User: I have a nanobody and its target, an iron-only hydrogenase system regulator from Eubacteriales.

Target: MEYIIMAVAIEPRNISAPKVQEVLTKHGCIIKVRLGLHDVLDNECSKRGLVLLQLSGKKEEIETLRKDLESIDGVKVNIMTV

Starting nanobody: QVQLVESGGGLVQAGGSLRLSCAASGFTISDYPTHWYRQAPGKEREWVAAISSVSGLTHYADSVKGRFTISRDNAKNTVYLQMNSLKPEDTAVYYCNVRVLLSSGRREEYWGQGTQVTVSS

Modelled complex:
């Protein structure tokens, strides 16, 4: 029916990504699909990361995940329904 | 197997305090976010607070910010809701809630049976 998608942008990835991973693990029960993306074309460890999540769960569970992620420096979150 | 048991409710005068407990069995409470909800007579259940498994990360409804504090004791496998400066509007049955990954691989939502809080004016 509807897909709830969360985009998580991380900059700088090397500093903030470990905290992001911890948050995602702890919210794992509402994450159906998780994809990590980063720019591979510059042959360097990119300072930016992107994680895409397909979520399930109640509105408050999703909001708690969003707030936990946004509490991490350099993390931006956006949610869409398709 | 998986069970949540709330306790600590009671009758208290406005301005008073109570501490609610949510004791978990059958899973490790710190592995999952825990939510408190409440339901007053004739009203829909409303969200109150959440504690994530990340240390120090807590979230509150605007109506309880500054008065309620959610916390966790991992050794006791228990989440608490400290309720200060209670108002008659806080009168409700309070429930704790988690979503848990079972050994079967299923993700299931659990609720306790609730504990009554009554705040008299």

How does it sit?

Model: Mostly against the target's helices. The binder's CDR1 meets target Lys26, His27 and Cys29, while CDR2 reaches Glu22, Val23 and Asp68. CDR3 lies by target Gly28, Cys29, Ile31, Lys58 and Glu61, and the framework covers Lys58 and Glu60. Numbering is sequential along each chain, with no antibody scheme. All structures and effects of edits here are inferred by computational prediction, not measured.

User: What happens with tyrosine in place of the binder's Arg107?

Model: Predicted affinity decreases sharply. This CDR3 arginine hydrogen-bonds to the backbone of target Gly28 and Ile31 and rests against Cys29. With tyrosine, the model finds no reliable placement, perhaps because one hydroxyl cannot replace arginine's several hydrogen-bond donors.

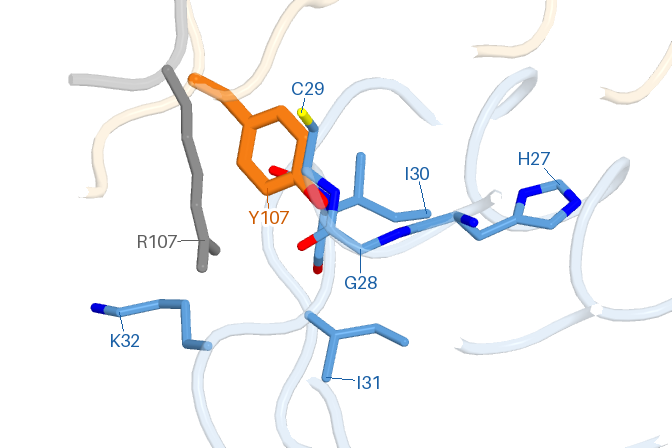
Tyrosine (orange) in place of Arg107 (gray), overlaid on the earlier pose near target Gly28, Cys29 and Ile31 (blue). The close-ups each come from a single predicted structure, whose polar contacts are dashed; the description keeps to bonds found in a majority of the models.

User: And tryptophan in place of Asn97?

Model: Predicted binding is essentially unchanged. This CDR3 position trades a hydrogen bond to target Lys58 for packing against Lys58 and Glu61, while binder Tyr37 loses touch with Lys58. Gains and losses may cancel. The starting design remains the current lead.

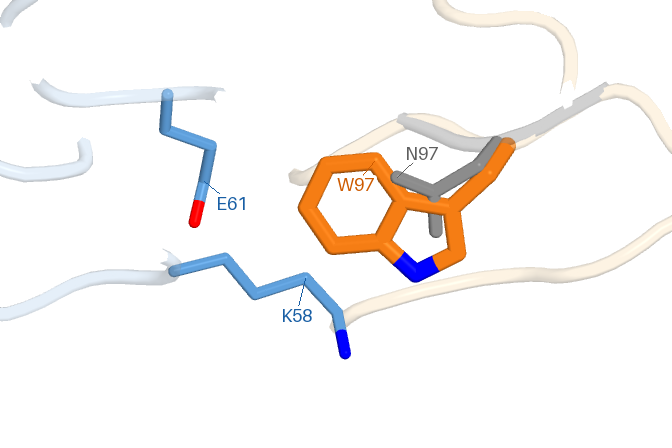
Tryptophan in place of Asn97, with target Lys58 and Glu61.

User: Glutamine in place of Arg107?

Model: It comes out far behind in the prediction, with no dependable pose. Glutamine can donate hydrogen bonds, but it is shorter and neutral, so it may not hold the target backbone as arginine does.

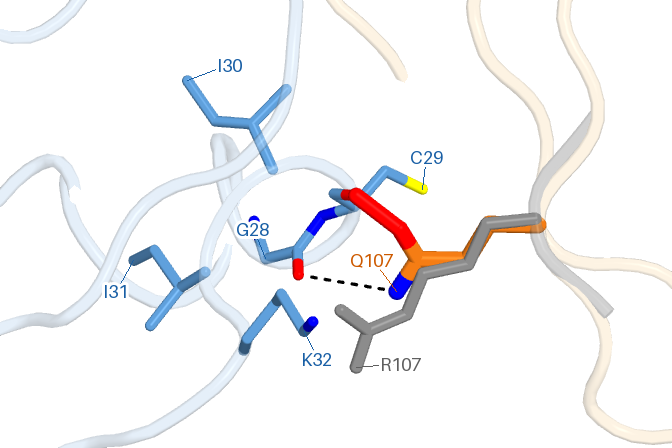
Glutamine in place of Arg107, with target Gly28, Cys29 and Ile31.

User: What about tryptophan in place of Arg107?

Model: This edit is predicted to destabilize the complex greatly, and the pose is again uncertain. A rigid ring with a single donor seems a poor substitute for arginine's bonds to target Gly28 and Ile31.

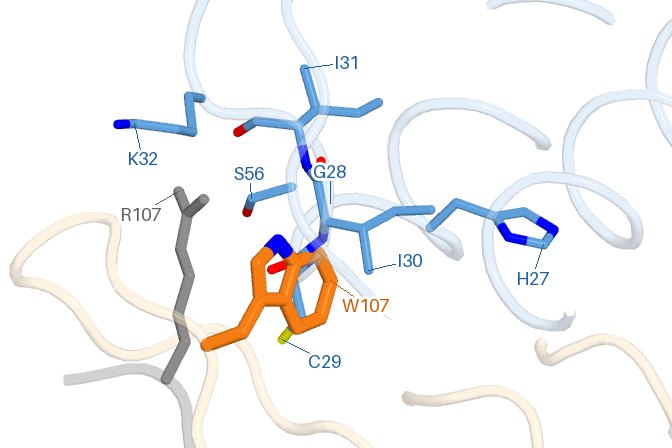
Tryptophan in place of Arg107, overlaid on the earlier pose near target Gly28, Cys29 and Ile31.

User: Serine in place of Asp31?

Model: Predicted affinity stays about level. The CDR1 aspartate forms a salt bridge with target Lys26, which serine only grazes. That bridge apparently adds little, as is common for charge pairs exposed to water. Asp31 stays.

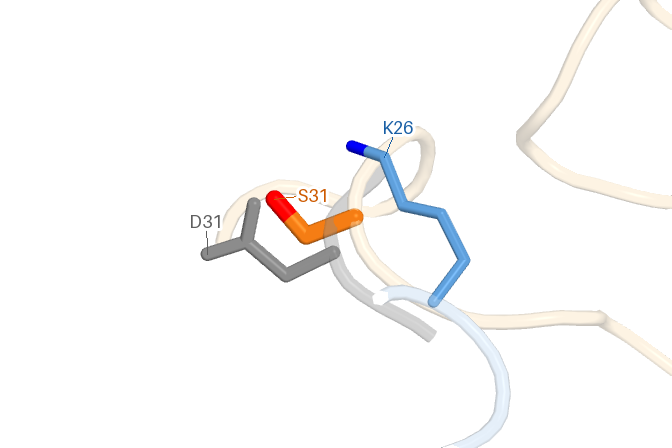
Serine in place of Asp31, with target Lys26.

User: Histidine in place of Arg99?

Model: Predicted binding is reduced. In CDR3, Arg99 touches target Cys29 and forms a salt bridge with Glu61, despite the like charge of nearby Lys58. Histidine keeps the Cys29 contact but offers Glu61 only a hydrogen bond, a likely cost. Binder Tyr37 and Leu57 also lose packing against target Glu60 and Asp68, respectively.

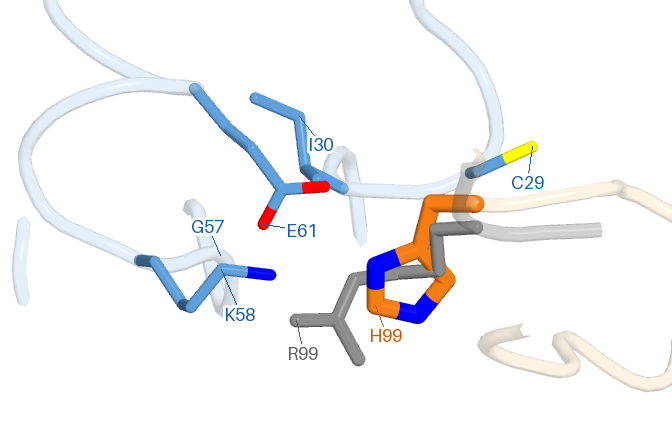
Histidine in place of Arg99, with target Cys29, Lys58 and Glu61.

User: Arginine in place of Ser55?

Model: This design comes out ahead in the prediction and becomes the current lead. The CDR2 serine has no consistent contact, whereas arginine is long enough to brush target Lys19, Val23, Ser71 and Ile72. Such faint contacts do not clearly explain the gain.

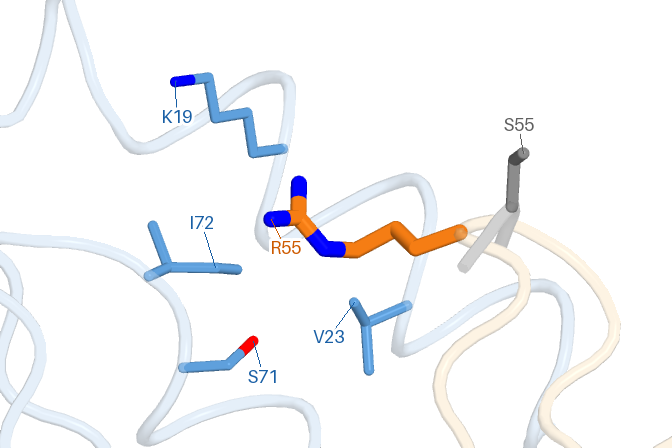
Arginine in place of Ser55, with target Lys19, Val23, Ser71 and Ile72.

User: Next door, tryptophan in place of Val54?

Model: Predicted affinity increases, so the edit joins Arg55 in the current lead. Just before the edit, valine touches target Glu22 and Lys26. Tryptophan keeps both, adds Val23, Asp68 and Ile72, and hydrogen-bonds to Glu22. Its broad ring probably fills a partly hydrophobic space between helices. Binder Ser53 gains a bond to the backbone of target Lys26, although binder Pro33 leaves target His27 and binder His59 loses its bond to target Asp68.

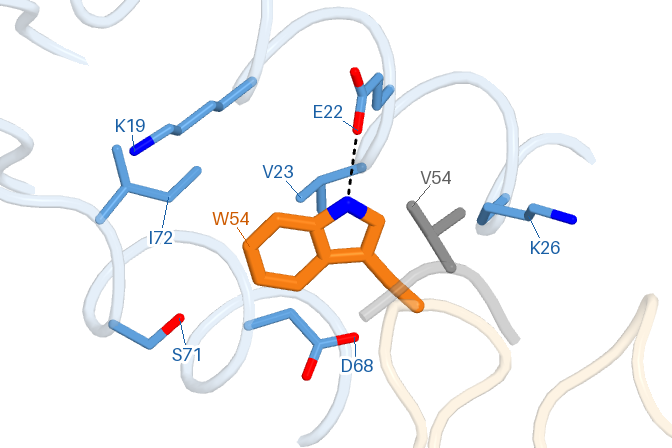
Tryptophan in place of Val54, with target Glu22, Val23, Lys26, Asp68 and Ile72.

User: On this background, how does tyrosine in place of Arg107 fare?

Model: It falls far behind the current lead in the prediction. This time there is a pose: tyrosine lies against target Gly28 and Cys29 without arginine's backbone bonds. Binder Arg99 gains packing on target Glu61, but binder Tyr32, Tyr37 and Ser53 each lose a contact. Packing alone seems insufficient at 107.

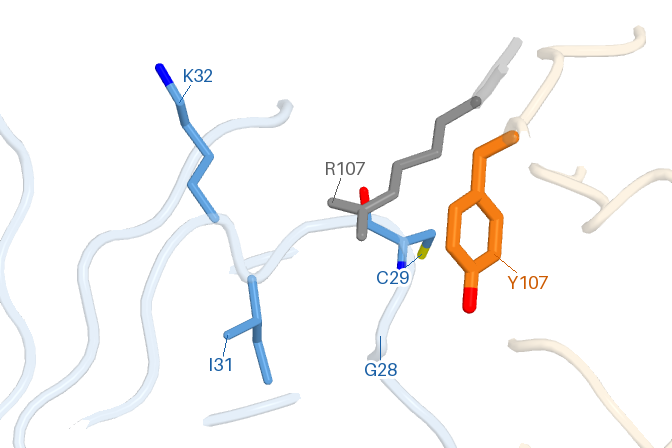
Tyrosine in place of Arg107, with target Gly28, Cys29 and Ile31.

User: Aspartate in place of Ser53?

Model: The edit is predicted to destabilize the complex. Both residues touch target Lys26 from CDR2, but aspartate loses serine's hydrogen bond to its backbone and brings negative charge near target Asp68. Either could account for the decline.

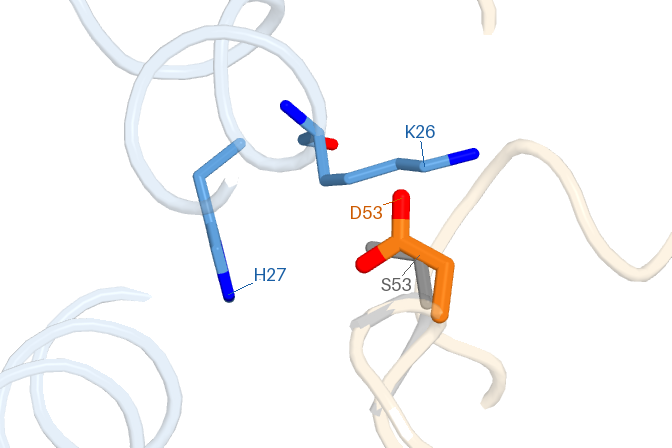
Aspartate in place of Ser53, with target Lys26 and His27.

User: And histidine in place of Arg99, with Trp54 and Arg55 present?

Model: Predicted binding is greatly reduced. Histidine touches and hydrogen-bonds to target Glu61, but both the salt bridge and the Cys29 contact are gone. Relief from the like charge of target Lys58 apparently does not compensate.

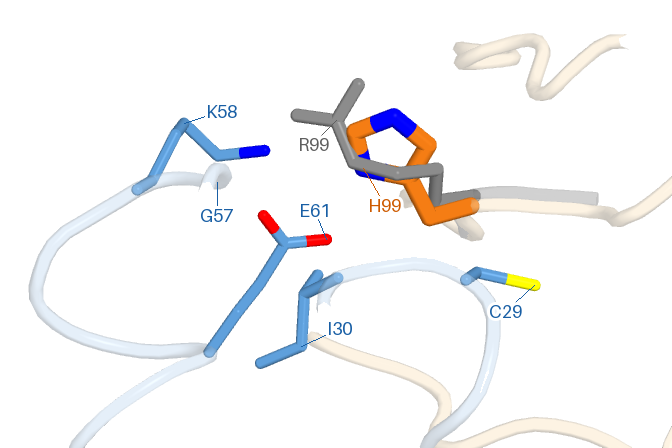
Histidine in place of Arg99, with target Cys29, Lys58 and Glu61.

User: Leucine in place of His35?

Model: Predicted binding is improved, and Leu35 is carried into the current lead. Both side chains sit against target Glu60 and Glu61 from CDR1, so the local contacts leave the gain unexplained, though leucine may suit the glutamates' carbon stems. Elsewhere, binder Trp111 gains contact with target Lys58, and binder Leu57 shifts from target Asp68 to Lys67.

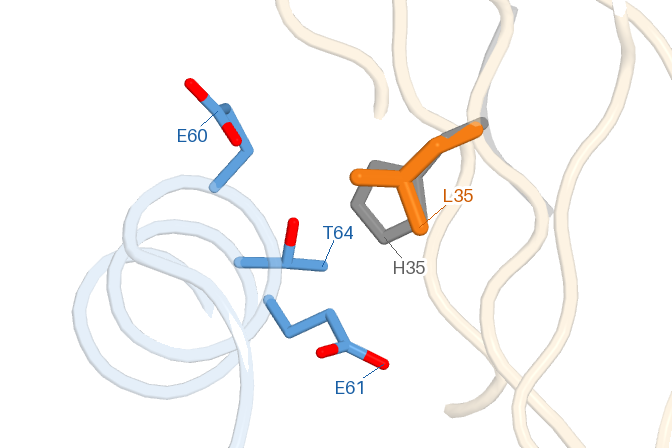
Leucine in place of His35, with target Glu60, Glu61 and Thr64.

User: Glutamate in place of Leu57?

Model: Predicted affinity decreases steeply. The CDR2 leucine leans on target Lys67, and with glutamate no trustworthy pose emerges. Pairing with the lysine might look attractive, but the edit removes a hydrophobic side chain and may put acid too near target Asp68.

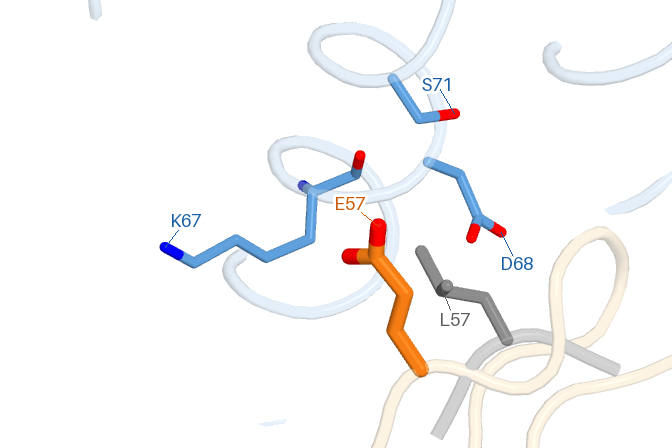
Glutamate in place of Leu57, with target Lys67, Asp68 and Ser71.

User: Glutamate in place of Arg107?

Model: The prediction puts this design far behind, with its placement unresolved. Arginine presumably donates its bonds to the backbone carbonyls of target Gly28 and Ile31, and a negatively charged glutamate has no donor to offer them.

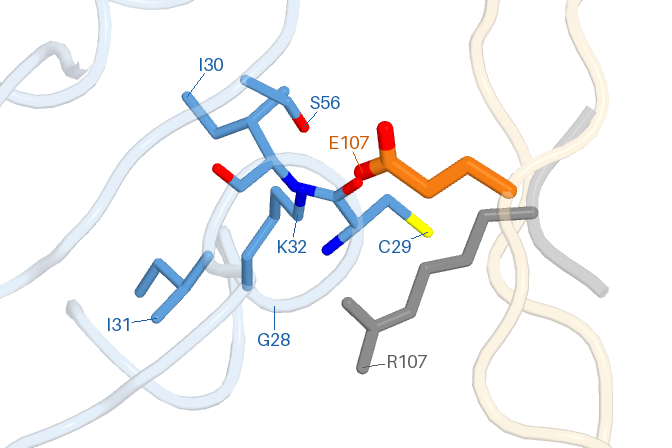
Glutamate in place of Arg107, overlaid on the earlier pose near target Gly28, Cys29 and Ile31.

User: Phenylalanine in place of Ser52?

Model: It is predicted to destabilize the complex severely. The small CDR2 serine hydrogen-bonds to target Asp68. Phenylalanine cannot make that bond and may crowd the helix, though without a credible pose this is conjecture.

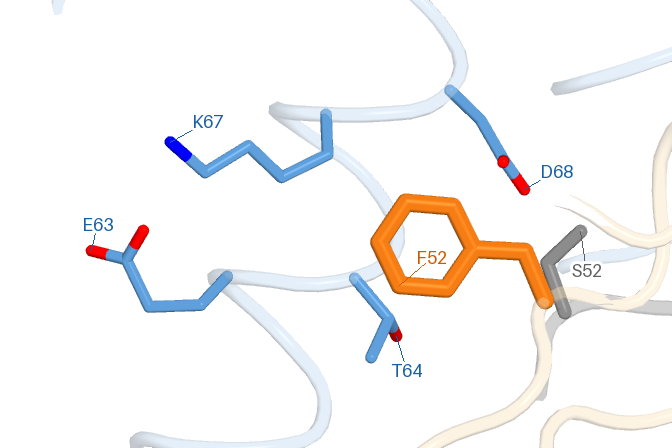
Phenylalanine in place of Ser52, with target Thr64, Lys67 and Asp68.

User: With Leu35 present, what about histidine in place of Arg99?

Model: Predicted binding is reduced, so Arg99 stays. Histidine again touches and hydrogen-bonds to target Glu61 while losing Cys29. The salt bridge disappears on every background tried, making it the likeliest shared cause.

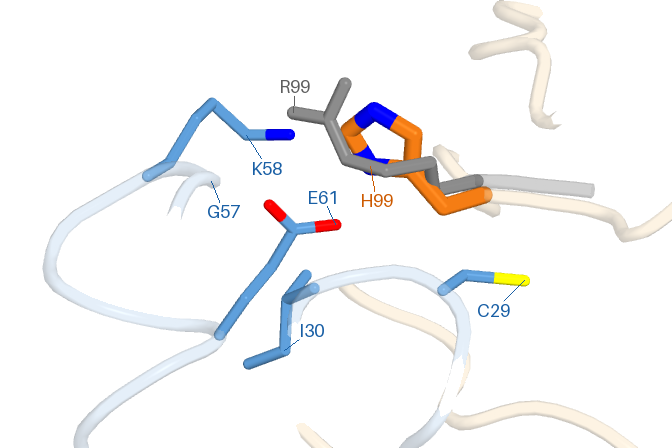
Histidine in place of Arg99, with target Cys29, Lys58 and Glu61.

User: Which design is best overall?

Model: The current lead, with leucine in place of His35, tryptophan in place of Val54 and arginine in place of Ser55. It comes out far ahead of the start in the prediction, with a confidently modelled interface.

Final nanobody: QVQLVESGGGLVQAGGSLRLSCAASGFTISDYPTLWYRQAPGKEREWVAAISSWRGLTHYADSVKGRFTISRDNAKNTVYLQMNSLKPEDTAVYYCNVRVLLSSGRREEYWGQGTQVTVSS

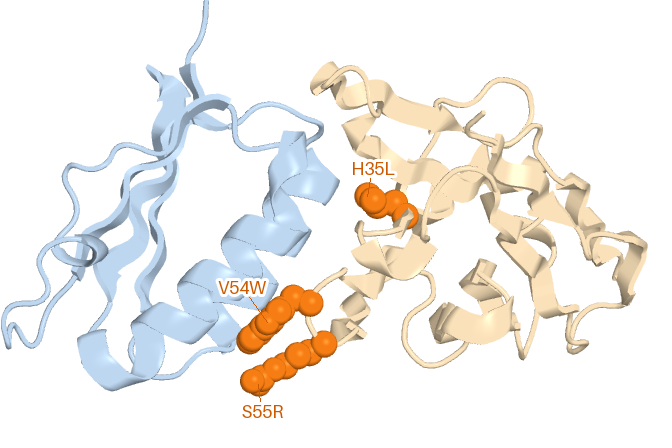
The final complex, with the target pale blue, the binder pale orange and the changed side chains as orange spheres.

User: So what does this target want from a binder?

Model: The predictions favor long, positive side chains in CDR3: Arg107 to bond with the backbone of target Gly28 and Ile31, and Arg99 to pair with target Glu61. In CDR2, they favor small hydroxyl groups at 52 and 53, for target Asp68 and the Lys26 backbone, and a large aromatic at 54 reaching target Glu22, Val23 and Ile72. They also prefer leucine at 35, against target Glu60 and Glu61, and at 57, against target Lys67. Arginine at 55 helps for unclear reasons, since it ends up near the like charge of target Lys19.

Binder positions 31 and 97 each tolerate the one substitution tried. The predictions argue against aromatic, amide or acidic replacements at 107, histidine at 99, a bulky ring at 52, and acids at 53 or 57, near the target's Asp68.